The target is an RNA-binding S4 domain-containing protein from Burkholderiales.

Target sequence: MEKENVRIDKWLWAARFFKTRSLAQDAVERGRVRIGGEPVKPARAVKMNDRIMIDNGSDRWEVIVAAISGSRGPAPVARTLYFETDESIARRENDKAARRLYPEPSMDIKGRPTKRDRRAMERVGEE

Starting nanobody, numbered sequentially along the chain: QLQLVESGGGLVQAGGSLRLSCTASGSTSLMGWFRQGPGKEREFVAVINLLLDRTYYVDSVKGRFTISRDNAKNTLYLQMNSLKSEDTAVYYCAAKGETSPSYFYWGKGTRVTVSS

Structure prediction before any mutation:
Amino acid sequence: MEKENVRIDKWLWAARFFKTRSLAQDAVERGRVRIGGEPVKPARAVKMNDRIMIDNGSDRWEVIVAAISGSRGPAPVARTLYFETDESIARRENDKAARRLYPEPSMDIKGRPTKRDRRAMERVGEE
Amino acid sequence: QLQLVESGGGLVQAGGSLRLSCTASGSTSLMGWFRQGPGKEREFVAVINLLLDRTYYVDSVKGRFTISRDNAKNTLYLQMNSLKSEDTAVYYCAAKGETSPSYFYWGKGTRVTVSS
């Protein structure tokens, strides 16, 4: 059987880490997507067992590829393309709890949010 | 919260067989087996994707391992035949729950040791 070849930028879009192919490609080109600690090229073919670090602007994910697919299906299907690691799950839940304590930077006492805090709370079209 | 309980690990001679089991406490859309050998990173072994109706195996186990599921028991199996010393690892069950689609769960693992 011929091996399916799916570019990592297409796979990221299919798995719904980014809303569009262009956003996925841009994120890869900007070094927001890494394998083995190293940034990759958008055309890098995805392999089973790849451990991919993904920074989509709002969250940081670590996932293990569980299916090679370039088709973007409904969210329940798209999320079966990977397994998320225990460490990634814990980190994202910590970040969620922190955001609920400070749902808006301006809701801090006397607007204490820093530039860093605002960037950390950046709201890029999150799925 | 989904709980995963693995069993069936043990000591076996090279060329032998073992069957691993993983019982899930609820419905799942994706289940699989991973393993972590001495000094290695955790790696994928086999997966059943219930929404895509697909199975997949890492090349090193194709023809030797068979993943299957008993839907009535919410139990995933891994039949491991023709075991080799390089199959020695802690084997982890992993799953994606259906009722909480954003959550992935991992079992605590079951040890498999293949002696020469």

All structures and outcomes here reflect a prediction model's judgment of the interface, and none was measured in a laboratory.

The first candidate makes two swaps in the binder, L30→D and R54→K. L30 rests against target T80 and F83, while R54 has no lasting contact. Predicted affinity decreases sharply, and the model cannot place the binder with confidence. Burying a charge beside an aromatic ring is the likely cost, although the swaps are not tested separately.

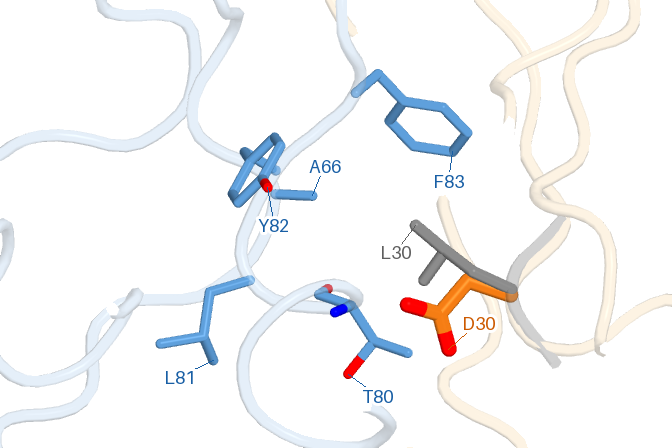
L30→D laid onto the earlier pose near target T80 and F83, with the old side chain gray, the new one orange and target residues blue. Each close-up shows one of several predicted models, with close polar atoms joined by dashes; the discussion ignores those that don't recur across predictions.

The swap S29→T adds a methyl group to a binder residue that only grazes target T80. Predicted binding is essentially unchanged, and the starting design remains the running best. Threonine touches T80 just as lightly, suggesting a peripheral position. A hydrogen bond from binder W106 to target D86 disappears at no evident cost.

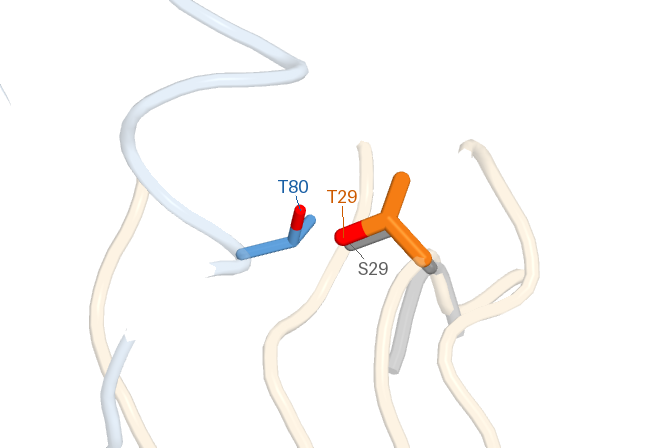
S29→T beside target T80.

Next, G32→A is paired with N49→S. Binder G32 brushes target F83, and binder N49 hydrogen-bonds to the side chain and backbone of target T80. This candidate is predicted to bind worse, and no reliable pose emerges. Serine may be too short to reach T80, or alanine may crowd F83.

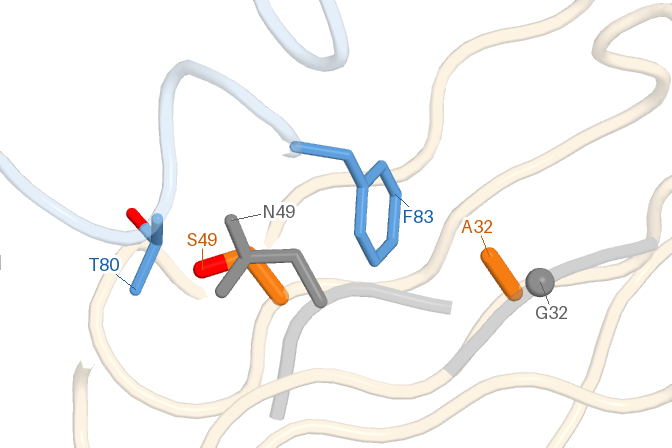
N49→S and G32→A with target T80 and F83.

G32→K changes only the glycine next to target F83. By the model, the result is far less likely to bind, and its placement is uncertain. Glycine probably leaves room for the target's ring, room that a long, charged side chain would take away.

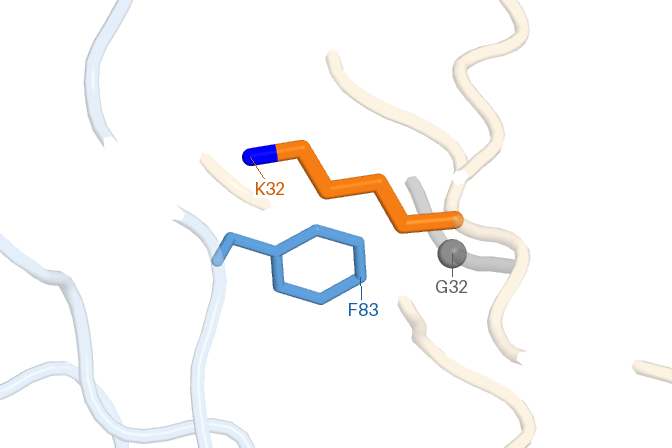
G32→K beside target F83.

L51→I and L52→H alter neighboring binder leucines. L51 lies against target P76, V77 and T80, all helical residues, and L52 touches V77. The modelled interface deteriorates severely, leaving no dependable pose. Isoleucine branches close to the backbone and may fit the helix poorly, while histidine brings polarity to a nonpolar contact. Either could be responsible.

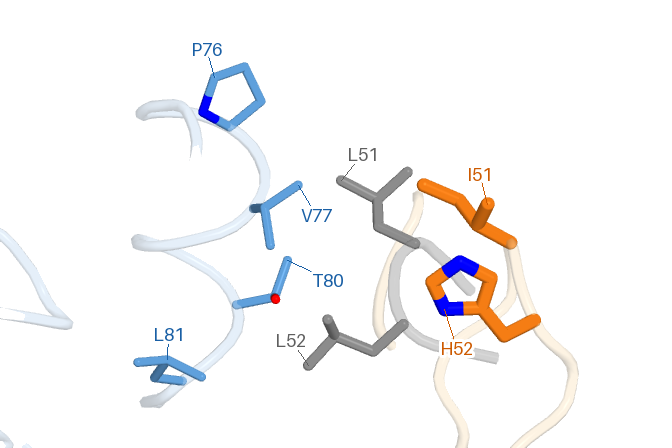
L51→I and L52→H laid onto the earlier pose, with target P76, V77, T80 and L81.

L51→Y puts an aromatic ring in place of the leucine covering target P76, V77 and T80. Predicted affinity decreases. The model settles on no clear pose, but a reasonable inference is that tyrosine is too bulky and rigid for this patch.

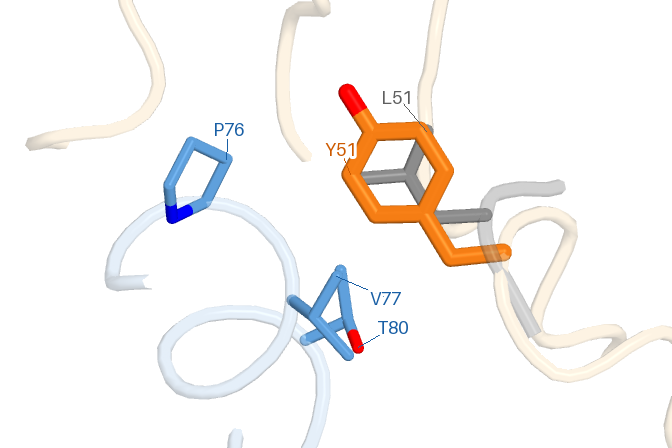
L51→Y near target P76, V77 and T80.

The swap K96→L replaces a binder lysine that lies against target R79. The modelled interface improves greatly, and this candidate becomes the running best. Leucine keeps the R79 contact, and binder S102 gains a backbone hydrogen bond to that arginine. Binder N49 now packs against target T80, and binder W106 against target T85, though W106 loses its hydrogen bond to D86. Leucine probably relieves repulsion between positive charges while still offering a nonpolar surface to the arginine's hydrocarbon stem.

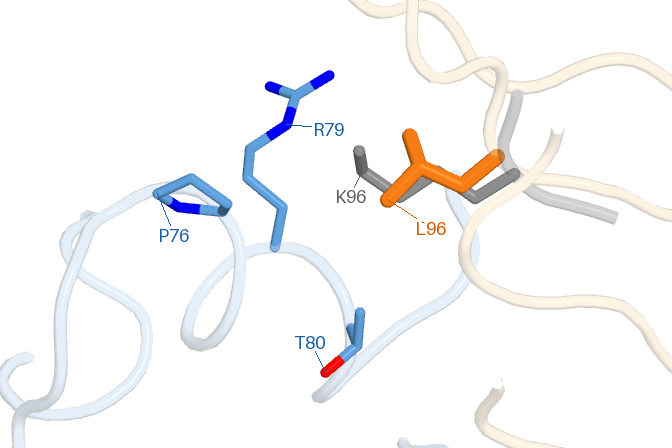
K96→L with target P76, R79 and T80.

With L96 carried forward, the next candidate adds T99→E and F104→Y. Binder T99 makes no steady contact, whereas F104 sits against target Y82, F83 and E84. Predicted affinity stays about level, so neither swap is kept. Y104 retains the packing, extends it to R79 and hydrogen-bonds to the backbones of R79 and Y82, while E99 finds no partner. These added contacts do not explain the flat outcome.

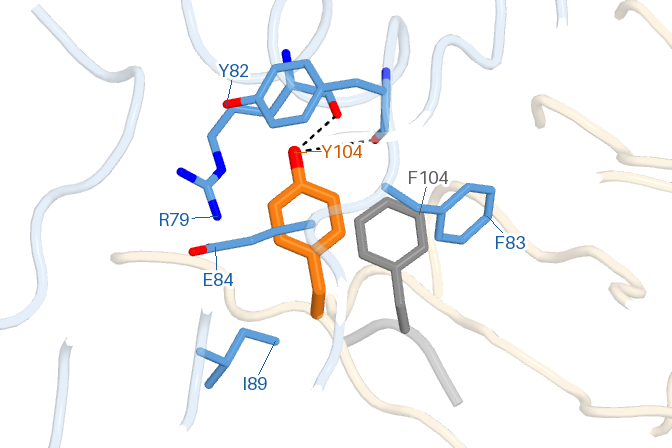
F104→Y with target R79, Y82, F83 and E84.

N49→Q lengthens the binder asparagine that hydrogen-bonds to target T80 and packs against it. The candidate is predicted to bind far worse and has no trustworthy pose. Because glutamine carries the same amide, reach probably matters here as much as chemistry. The earlier loss with the shorter serine agrees with this reading.

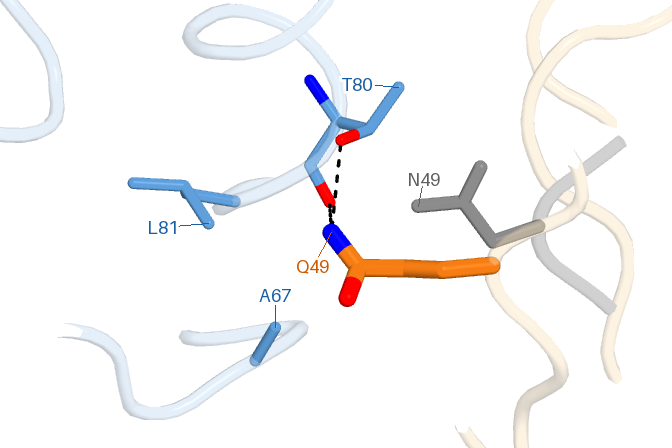
N49→Q near target A67, T80 and L81.

L51→M comes together with Y103→K. In the running best, L51 touches target P76 and V77, and Y103 hydrogen-bonds to the target's own K96. Predicted affinity increases, and both swaps enter the running best. M51 contacts P76, V77 and also T80, while K103 gives up the hydrogen bond and only skims target R79. Flexible, unbranched methionine may follow the helix better than isoleucine or tyrosine, but the gain belongs to the pair.

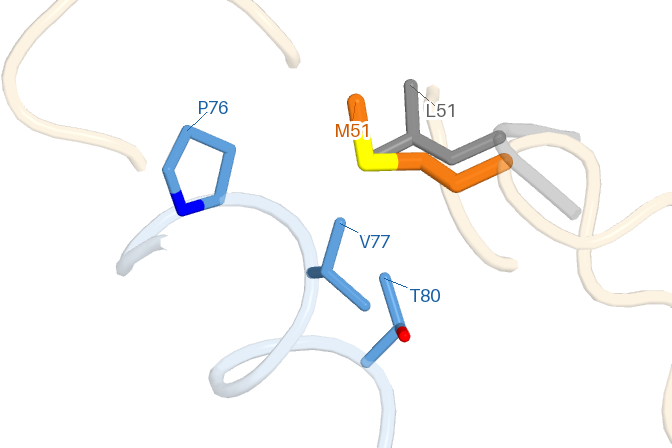
L51→M with target P76, V77 and T80.

Another candidate combines E98→L with F104→Y. Binder E98 has no regular target partner, and F104 still lies on target Y82, F83 and E84. The model finds it about as likely to bind as the running best, which stands. L98 does not engage the target, and Y104 adds packing against R79 and a hydrogen bond to its backbone. The cost of stripping water from the hydroxyl may offset that bond.

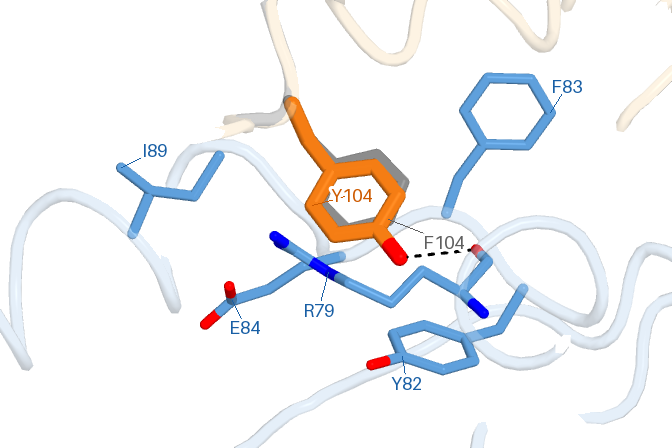
F104→Y among target R79, Y82, F83, E84 and I89.

L30→W and M31→A enlarge one binder residue and shrink its neighbor. L30 contacts target T80 and F83, and M31 just reaches F83. Predicted affinity decreases steeply. The binder shifts, with W30 lying against target A66 and T80 and hydrogen-bonding to the T80 backbone, while A31 makes no steady contact. Binder Y56 and W106 find new partners, but position 30 and binder V47 both leave F83, binder F34 leaves target I64, and binder R42 loses a salt bridge with target D86. The large indole may pry the binder out of its seat, though the loss of methionine could contribute.

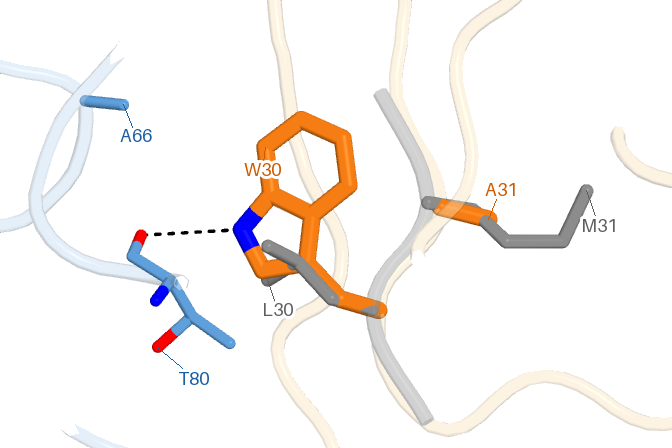
L30→W and M31→A near target A66 and T80, with the old binder laid onto the new pose.

The swaps L30→M and L52→G replace the leucine on target T80 and F83 and another that now only brushes V77 and T80. This candidate is much less likely to bind, by the model, and cannot be positioned reliably. Position 30 may need leucine's particular shape, or glycine may loosen the loop carrying binder M51.

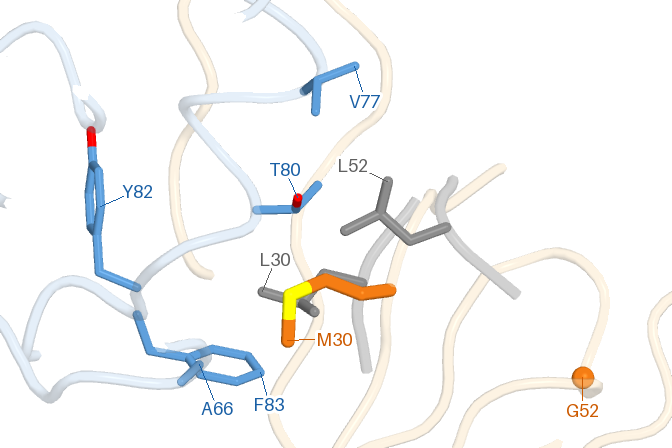
L30→M and L52→G laid onto the earlier pose, near target V77, T80 and F83.

T99→E and F104→Y return, now in a binder carrying M51 and K103. As before, T99 lacks a stable contact and F104 rests on target Y82, F83 and E84. The modelled interface improves, and the pair joins the running best. Y104 packs against those residues and R79, hydrogen-bonds to the backbones of R79 and Y82, and makes a further hydrogen bond to R79 absent from its earlier appearances. E99 still has no steady partner. The changed surroundings may position the tyrosine better, although neither swap is isolated.

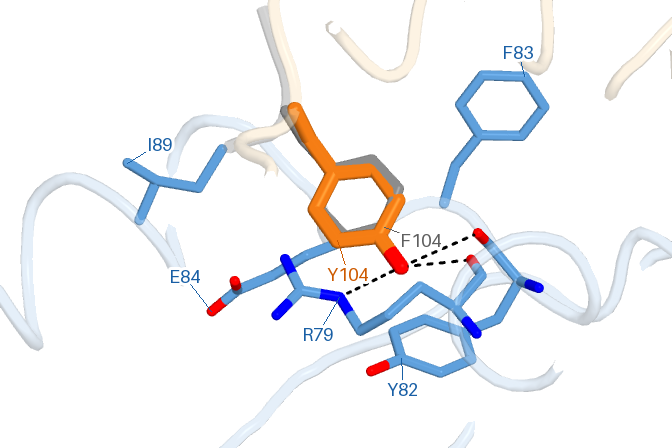
F104→Y beside target R79, Y82, F83 and E84.

Y56→H and L96→V make two binder side chains smaller. Y56 lies against target M1 and M48, and L96 against target R79 and T80. The candidate is predicted to bind worse and is set aside. H56 keeps only M48, and V96 scarcely reaches R79 and Y82. Binder S102 loses its backbone hydrogen bond to R79, and binder Y104 bonds to the side chain of Y82 instead of its backbone. Thinner packing at either swapped position could account for the decline.

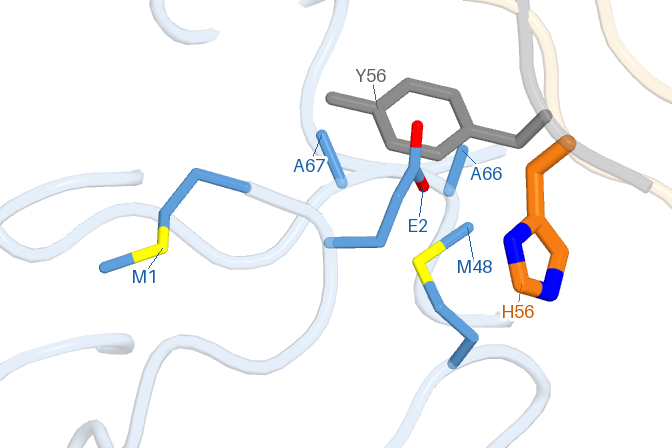
Y56→H near target M1 and M48.

The best design overall carries L51→M, K96→L, T99→E, Y103→K and F104→Y, and is predicted to bind far better than the start, with a confidently modelled interface.

Final sequence: QLQLVESGGGLVQAGGSLRLSCTASGSTSLMGWFRQGPGKEREFVAVINLMLDRTYYVDSVKGRFTISRDNAKNTLYLQMNSLKSEDTAVYYCAALGEESPSKYYWGKGTRVTVSS

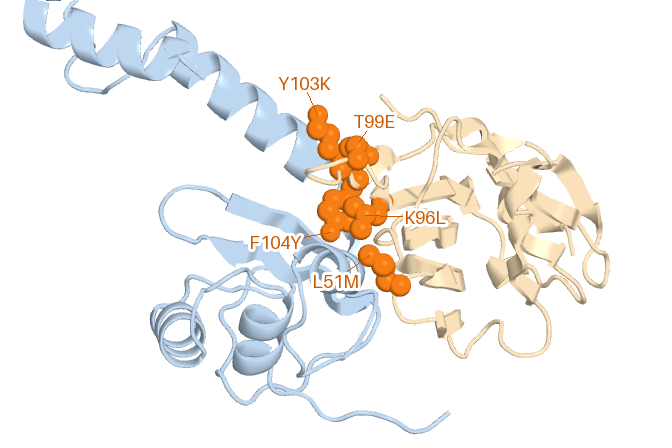
The whole final complex, with the target pale blue, the binder pale orange and side chains that differ from the start as orange spheres.

The predictions favor a binder that surrounds target F83 with nonpolar side chains, here L30, F34, V47, A94 and the ring at 104, with glycine at 32 leaving space. Along the target helix from P76 to T80, they favor asparagine at binder position 49 for hydrogen bonding, methionine or leucine at 51, and, most clearly, leucine over lysine at 96 beside target R79. Tyrosine at 104 adds hydrogen bonds, but accompanies a predicted gain only alongside M51, E99 and K103. Around this center, binder F44 and Y56 cover target M48, binder W106 meets target E84 to D86, and binder E41 and R42 form salt bridges with target R51 and D86, respectively.

The same predictions argue against lysine at binder position 32, glutamine at 49 and tyrosine at 51. On the less direct evidence of paired swaps, they also discourage replacing L30 or L52 and shrinking the side chains at 49, 56 or 96.